Biochemist: The target is the CRISPR-associated endonuclease Cas2: MAYMLVYDIPKELSSLRVRVNRSLHAMNAKLVQHSVWKSKNLKGLMEVAKLIKANGGKAYILEEKFAFS

The starting binder is a nanobody: QVQLVESGGGLVQPGGSLRLSCAASGFTFPIPVVAWFRQAPGKEREGVSWLVEAFGMRTYVDSVKDRFTISRHNANNTVYLQMNMLKPEDTAIYYCAAAEPISASVPFVLRLYWGQGTQVTVSS

The two are predicted to dock like this:
Amino acid sequence: MAYMLVYDIPKELSSLRVRVNRSLHAMNAKLVQHSVWKSKNLKGLMEVAKLIKANGGKAYILEEKFAFS
Amino acid sequence: QVQLVESGGGLVQPGGSLRLSCAASGFTFPIPVVAWFRQAPGKEREGVSWLVEAFGMRTYVDSVKDRFTISRHNANNTVYLQMNMLKPEDTAIYYCAAAEPISASVPFVLRLYWGQGTQVTVSS
Repeated sequence: MAYMLVYDIPKELSSLRVRVNRSLHAMNAKLVQHSVWKSKNLKGLMEVAKLIKANGGKAYILEEKFAFS
Repeated sequence: QVQLVESGGGLVQPGGSLRLSCAASGFTFPIPVVAWFRQAPGKEREGVSWLVEAFGMRTYVDSVKDRFTISRHNANNTVYLQMNMLKPEDTAIYYCAAAEPISASVPFVLRLYWGQGTQVTVSS
């Protein structure tokens, strides 16, 4: 199962943005769109989401599922 | 149970316009994230547009920027994608996607649901 991280980091928080990008690359997450990344590593994405939220950003983690059920 | 039903697809000439609609029902929580994706024949599904109200975010893939507009009507929980200046390369099945919290206790973790898709064909 794959997950997506969707986030917003205010422009003035440049060091947070760098840390987030490094963490996402280190776990081999794939860029879907600006500020939207995909990975099977839920634990890693959760850690990044919590880091973002703790430092003034906003984040959601999306669990992919087809809308058939 | 959750349902997402797309409509508004069809055959249109280059330069034309279409408005896709997505009727969402069966959600337990407010829907913080809505999106449109598309899949052209022989290609992987790609994101087209995202709307996340809490972030003040409306984003678009570069190939549709300034031509497509995502919007949402609160009264009937309907998501729209206005598509202008359509090109043959926009031909694809378009999917609505929407996400709600898995639970009230972890509201930043959302379950993403997909519709069945609606065909858009841009052809002379």

Where do they meet?

Structural biologist: Mainly along the target strand from Lys58 to Glu63. The binder's CDR3 pairs with that backbone and reaches the helix bearing Met46, while CDR2 covers the sheet around Val6 and Tyr60. Numbering is sequential along each chain, not by an antibody scheme. All structures and outcomes here come from computation rather than experiment.

Biochemist: The first candidate puts aspartate in place of the binder's Ala54, in CDR2, whose backbone hydrogen-bonds to target Lys58. Is it likely to be stickier?

Structural biologist: No, likely unchanged. Aspartate keeps that bond and adds packing and a hydrogen bond with target Tyr60, perhaps only repaying the cost of shedding water. The starting design remains the parent, the design each replacement is made on and compared with.

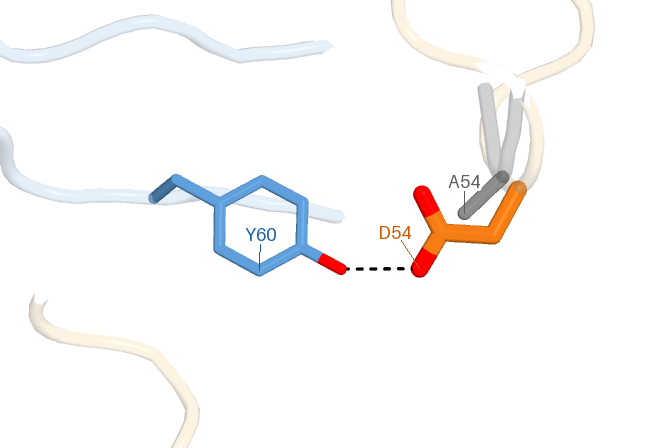
Aspartate in place of Ala54 near Tyr60, with the old side chain gray, the new one orange and target residues blue. Each close-up shows one of several predicted models, with close polar atoms joined by dashes; a bond that most other predictions lack is treated as absent in the text.

Biochemist: Now CDR3 takes isoleucine in place of Phe108, lysine in place of Arg111 and glutamate in place of Leu112. On the target, Phe108 touches Met46, Ala49 and Lys53, Arg111 salt-bridges Glu63, and Leu112 touches Leu62. Is this expected to bind worse?

Structural biologist: Yes, worse. Ile108 misses Met46, the salt bridge disappears, and Glu112 sits near the like-charged Glu63. Any of these could contribute.

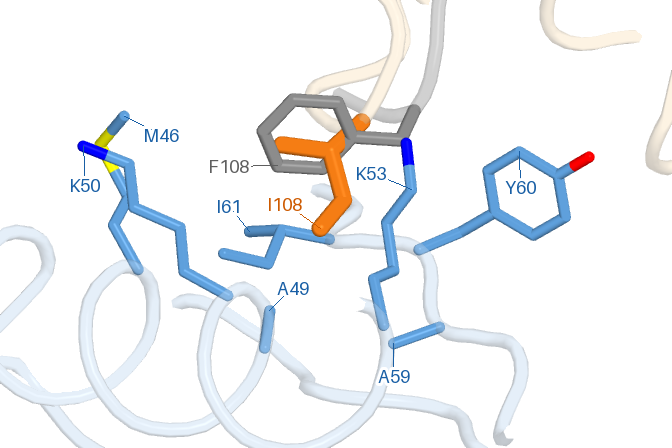
Isoleucine in place of Phe108, near target Met46, Ala49 and Lys53.

Biochemist: With alanine in place of Pro32, a CDR1 residue resting on target Tyr60, is less affinity predicted?

Structural biologist: No, it holds more, and becomes the parent. Alanine still touches Tyr60, and binder Trp114 gains a backbone hydrogen bond with target Lys65. Removing proline's rigid ring may let the binder settle differently, though the local contacts don't explain the gain.

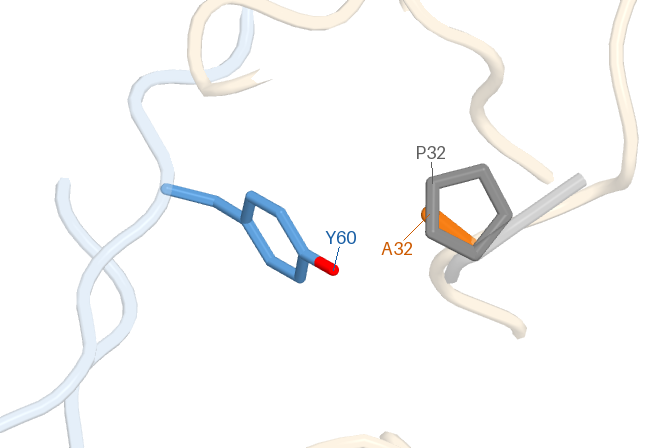
Alanine in place of Pro32, beside target Tyr60.

Biochemist: Binder Leu112 now touches target Leu62 and Glu64, and pairs with the backbone of Glu63 and Lys65. Is threonine in its place likely to be stickier?

Structural biologist: No, likely unchanged, so the parent stays. The pose shifts and those contacts go, but Thr112 and the binder's Val33 and Ala35 meet target Phe66, apparently an even trade.

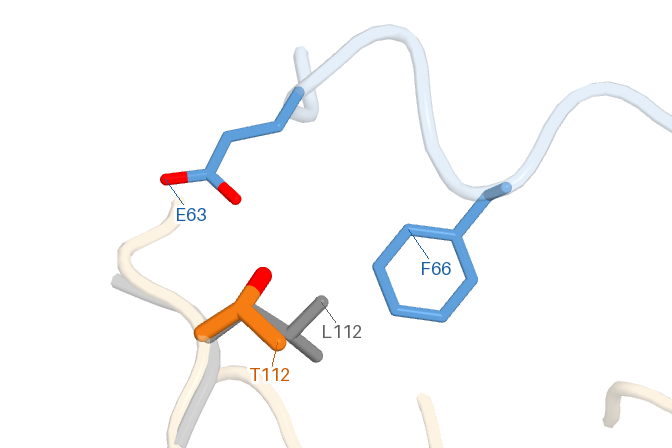
Threonine in place of Leu112 near target Glu63 and Phe66, with the old binder laid onto the new pose.

Biochemist: In CDR2, Phe55 lies against target Val6, Tyr7, Asp8, Lys58, Ala59 and Tyr60. Should threonine in its place bind worse?

Structural biologist: Yes, far worse by prediction. Threonine reaches only Lys58, and neighbouring binder Ala54 loses its backbone bond. A small polar group probably cannot cover the surface that the ring does.

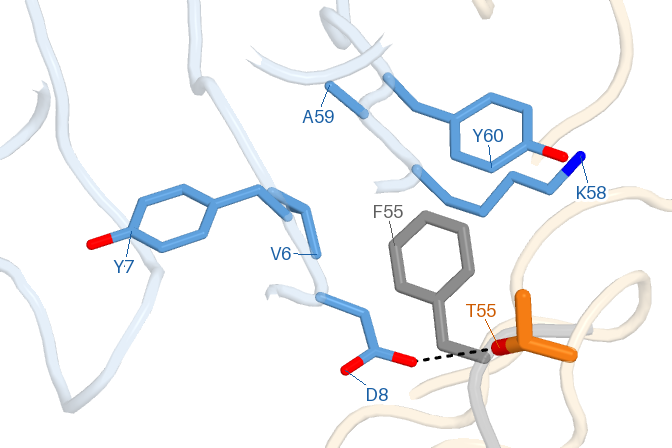
Threonine in place of Phe55, near target Val6, Asp8, Lys58 and Tyr60.

Biochemist: Ile102, in CDR3, only grazes target Glu63. Does valine in its place retain less predicted affinity?

Structural biologist: No, about the same. Valine grazes it too, so the extra carbon seems dispensable. Binder Trp114 loses its backbone bonds to the target without evident cost.

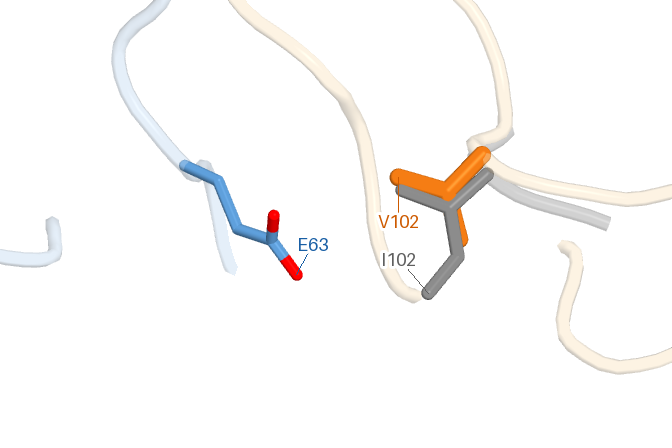
Valine in place of Ile102, near target Glu63.

Biochemist: Is glutamate in place of Ala54, with its backbone bond to target Lys58, likely to make the binder stickier?

Structural biologist: No, likely unchanged. Like aspartate, it keeps that bond and hydrogen-bonds to target Tyr60. The position seems to accept an acid without profiting from it.

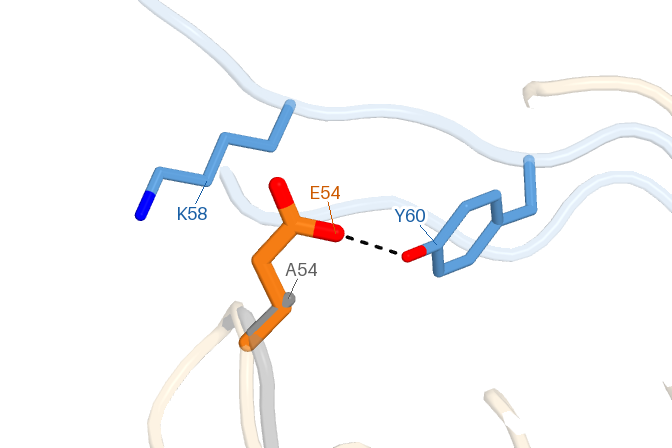
Glutamate in place of Ala54, beside target Lys58 and Tyr60.

Biochemist: Is glutamine in place of Ile102, at the fringe of target Glu63, expected to bind worse?

Structural biologist: No, about equally. Glutamine hydrogen-bonds to Glu63, but binder Arg111 loses its salt bridge there. One polar partner may simply displace another.

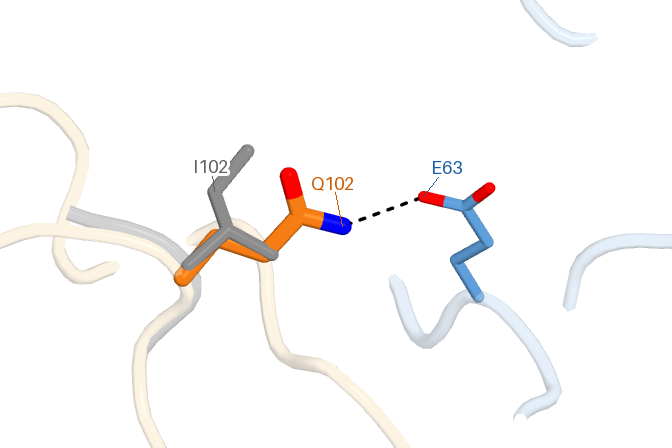
Glutamine in place of Ile102, near target Glu63.

Biochemist: Leu110, in CDR3, rests on target Tyr60 and Leu62 and pairs with the backbone of Ile61 and Glu63. With phenylalanine in its place, does predicted affinity fall?

Structural biologist: Yes, it retains less. Those contacts persist, but the binder's Ala32, Ala99 and Val109 lose their target packing. The larger ring may nudge the surrounding surfaces apart.

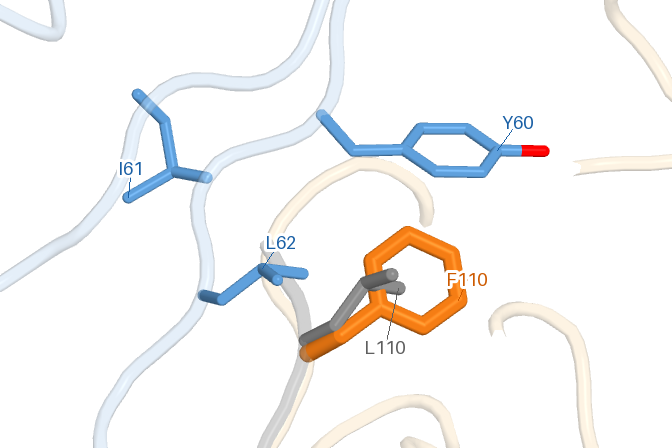
Phenylalanine in place of Leu110, against target Tyr60, Ile61 and Leu62.

Biochemist: And isoleucine in place of Leu110, over the same target strand? Likely stickier?

Structural biologist: No, likely far less sticky. It keeps leucine's partners, and binder Ala99 loses target Leu62, which hardly explains so large a drop. I infer that shape matters here, since isoleucine is equally large but branches closer to the backbone.

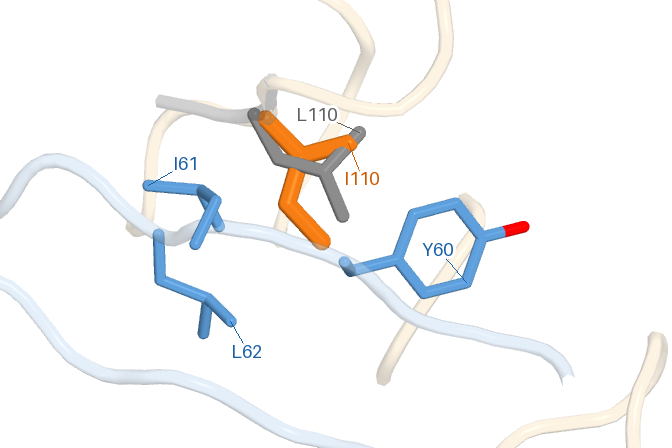
Isoleucine in place of Leu110, against target Tyr60, Ile61 and Leu62.

Biochemist: Take tyrosine in place of Phe55, the ring spanning target Val6 to Asp8 and Lys58 to Tyr60. Should it bind worse?

Structural biologist: Yes, far worse in the prediction, which finds no reliable arrangement for the complex. There may be no room or partner for the added hydroxyl, but I have no trustworthy contacts to support that.

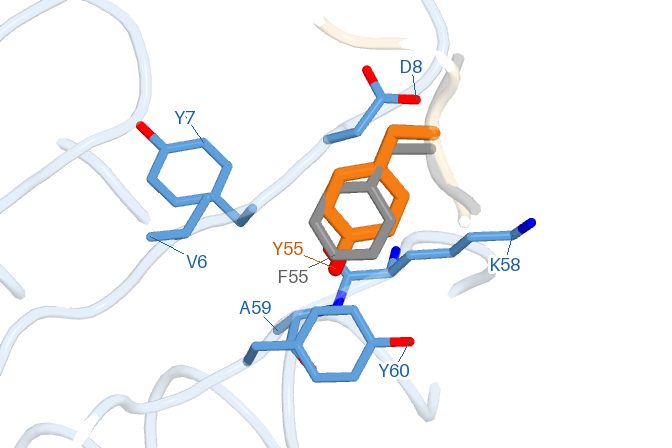
Tyrosine in place of Phe55, with target Val6, Asp8, Lys58 and Tyr60.

Biochemist: This candidate has valine in place of Ala32, threonine in place of Ala54 and glutamate in place of Phe55. The old residues meet target Tyr60, Lys58 and the patch around Val6, respectively. Does it retain less modelled affinity?

Structural biologist: Yes, less. Val32 keeps Tyr60, but Thr54 and Glu55 make no lasting contact, and a new salt bridge from binder Glu53 to Lys58 doesn't compensate. Losing the ring is a plausible cause, though it isn't isolated here.

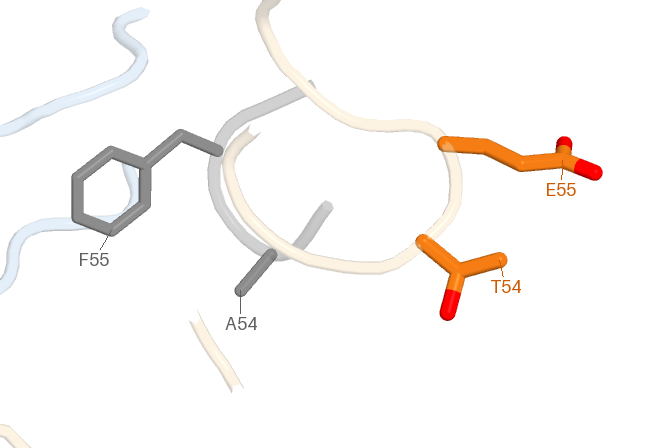
Glutamate in place of Phe55 and threonine in place of Ala54, with the old binder laid onto the new pose.

Biochemist: Is glutamine in place of Leu112, which lies along target Leu62 to Lys65, likely to be stickier?

Structural biologist: No, likely unchanged. The pose shifts, glutamine hydrogen-bonds to the backbone of target Glu64, and the binder's Phe37 and Trp50 reach target Phe66 and Phe68, respectively. New aromatic packing may offset what leucine provided.

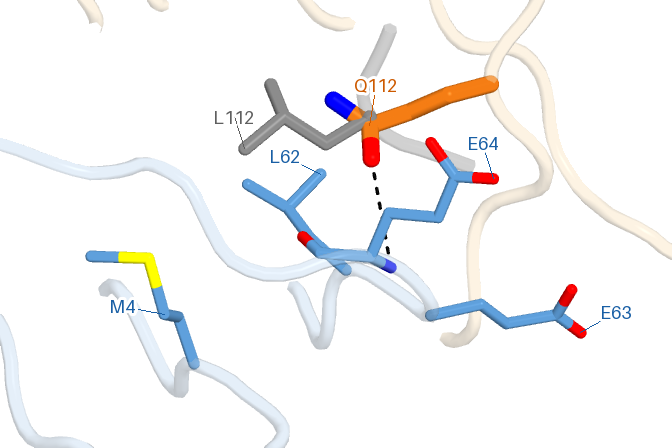
Glutamine in place of Leu112, near target Leu62, Glu63 and Glu64.

Biochemist: Now proline in place of Ala32, arginine in place of Met57 and glutamate in place of Leu112. On the target, Ala32 touches Tyr60, Met57 in CDR2 brushes Val6 and Tyr7, and Leu112 touches Leu62 and Glu64. Is worse binding expected?

Structural biologist: No, about equal. Pro32 keeps Tyr60, Arg57 salt-bridges target Asp8, and in a shifted pose Glu112 touches Phe66 but lies near the like-charged Glu63. Gains and losses may cancel, and the parent stands.

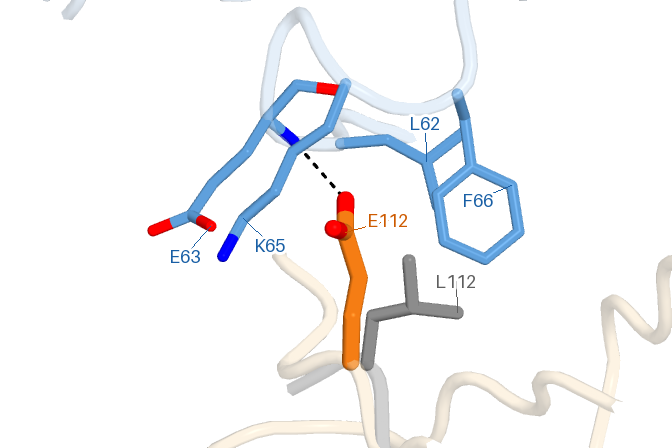
Glutamate in place of Leu112 near target Leu62, Glu63 and Phe66, with the old binder laid onto the new pose.

Biochemist: Val109, in CDR3, leans on target Met46. Does isoleucine in its place retain less predicted affinity?

Structural biologist: No, about the same. It also leans on Met46, which seems to suit either branched hydrophobic side chain.

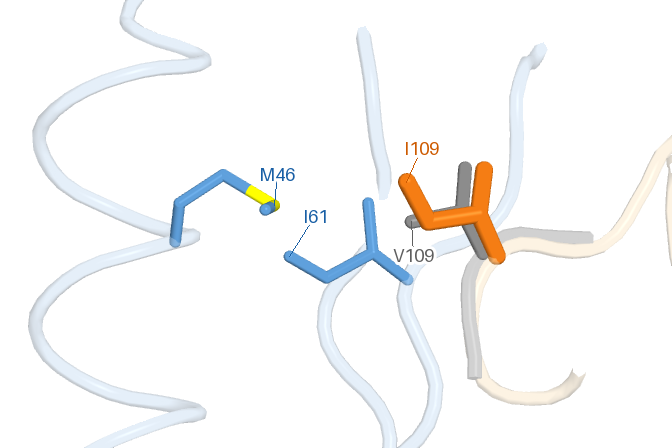
Isoleucine in place of Val109, near target Met46 and Ile61.

Biochemist: Consider aspartate in place of Ala54, tyrosine in place of Phe108 and threonine in place of Leu112. On the target, Ala54 bonds to Lys58, Phe108 touches Met46 and Lys53, and Leu112 touches Leu62 and Glu64. Likely stickier?

Structural biologist: Yes, likely stickier, and all three carry into the new parent. Asp54 hydrogen-bonds to Tyr60, and Tyr108 adds Ala49, Lys50 and Ile61 to its packing. The pose shifts, bringing the binder's Thr112, Val33, Ala35 and Phe37 onto target Phe66. Fuller coverage of the helix may help, but tyrosine never appears alone. Although the other two were neutral singly, the credit belongs to the combination.

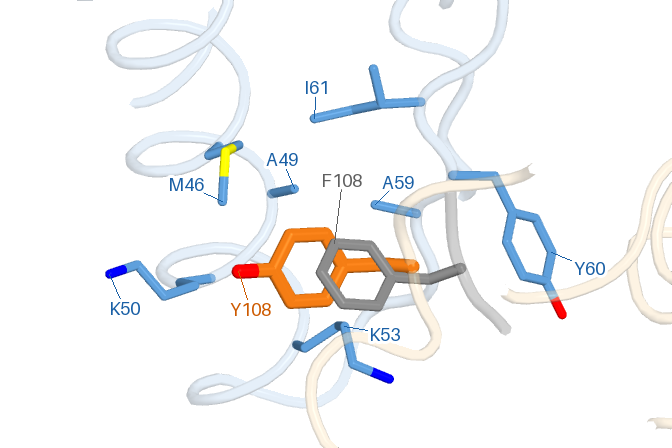
Tyrosine in place of Phe108, near target Met46, Ala49, Lys50 and Lys53.

Biochemist: Ser105, in CDR3, has no persistent contact with the target. Should alanine in its place bind worse?

Structural biologist: No, about equally by prediction. Alanine makes none either, so the hydroxyl probably does little for the interface.

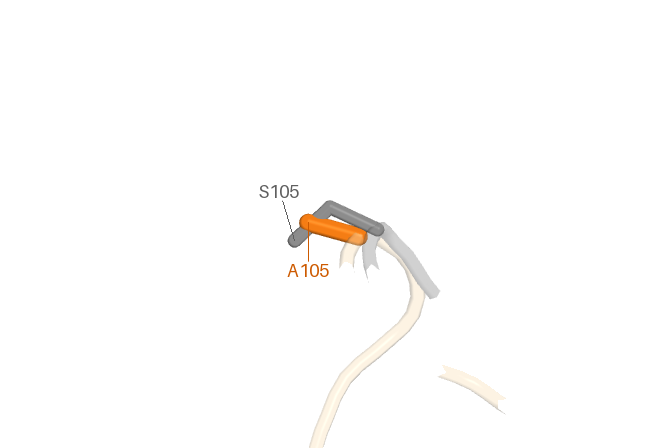
Alanine in place of Ser105, with no target residue close enough to draw.

Biochemist: The binder's Arg58, in CDR2, also lacks a lasting contact. With threonine in its place, is less affinity predicted?

Structural biologist: No, it holds more, and this becomes the parent. Threonine only brushes target Gln33, while binder Thr112 gains a hydrogen bond to target Glu63. The effect is probably indirect, and the contacts leave it largely unexplained.

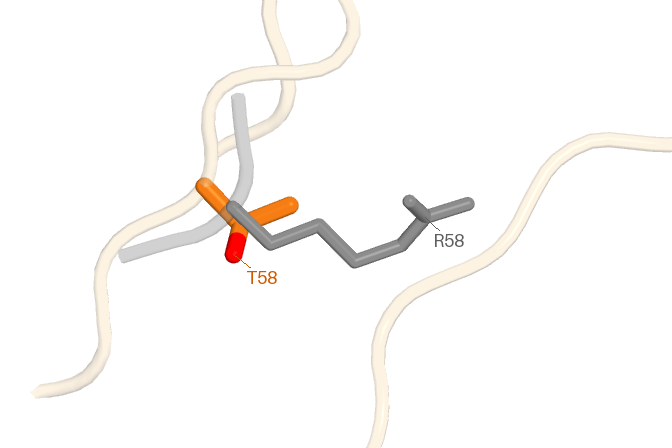
Threonine in place of Arg58, with no target residue close enough to draw.

Biochemist: Take asparagine in place of Asp54, tyrosine in place of Pro107 and methionine in place of Leu110. On the target, Asp54 bonds to Lys58 and Tyr60, Pro107 grazes Lys53 and Tyr60, and Leu110 touches Tyr60 and Leu62 and pairs with Ile61. Likely stickier?

Structural biologist: No, likely far less sticky. Tyr107 packs against Lys53, but Asn54 loses the Lys58 bond and Met110 loses the backbone pairing. That fits the sensitivity of position 110, though the three effects can't be separated.

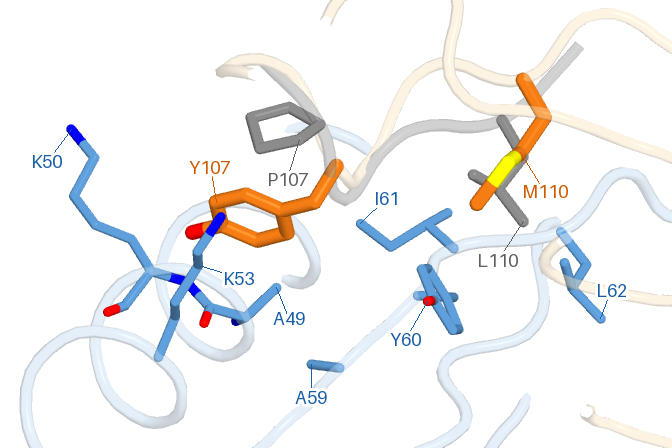
Methionine in place of Leu110 and tyrosine in place of Pro107, near target Lys53, Tyr60, Ile61 and Leu62.

Biochemist: Which design comes out best overall?

Structural biologist: The one carrying Ala32, Asp54, Thr58, Tyr108 and Thr112. Its modelled interface is confident, and it is predicted to bind far better than the start: QVQLVESGGGLVQPGGSLRLSCAASGFTFPIAVVAWFRQAPGKEREGVSWLVEDFGMTTYVDSVKDRFTISRHNANNTVYLQMNMLKPEDTAIYYCAAAEPISASVPYVLRTYWGQGTQVTVSS

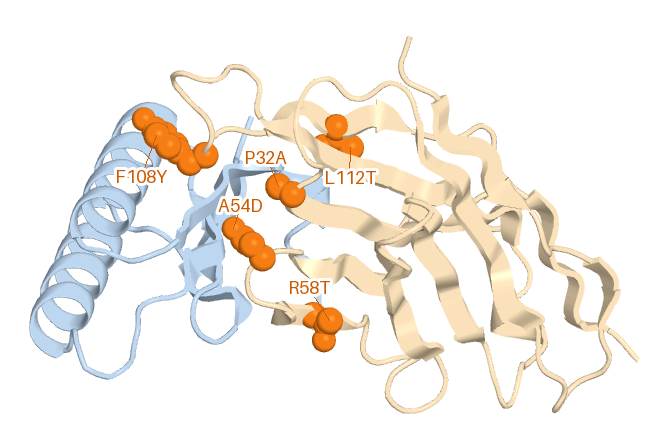
The final complex, with the target pale blue, the binder pale orange and side chains that differ from the start as orange spheres.

Biochemist: So what does this target want from a binder?

Structural biologist: The predictions favor hydrophobic side chains of particular shapes around target Tyr60. That means phenylalanine at binder position 55, covering Val6 and Tyr60, and leucine at 110, on Tyr60 and Leu62. They also favor keeping CDR3 paired with the backbone of target Ile61, with an aromatic residue at 108 and valine or isoleucine at 109 against the Met46 helix. In the best design, binder Trp50, Phe37 and Thr112 gather around target Phe66.

Alanine is preferred to proline at binder position 32, and threonine to arginine at 58. Positions 54, 102, 105 and 112 tolerate some variety, but an added hydrogen bond there is not by itself predicted to help. Above all, the predictions argue against replacing the binder's Phe55 or Leu110, even with such close relatives as tyrosine and isoleucine.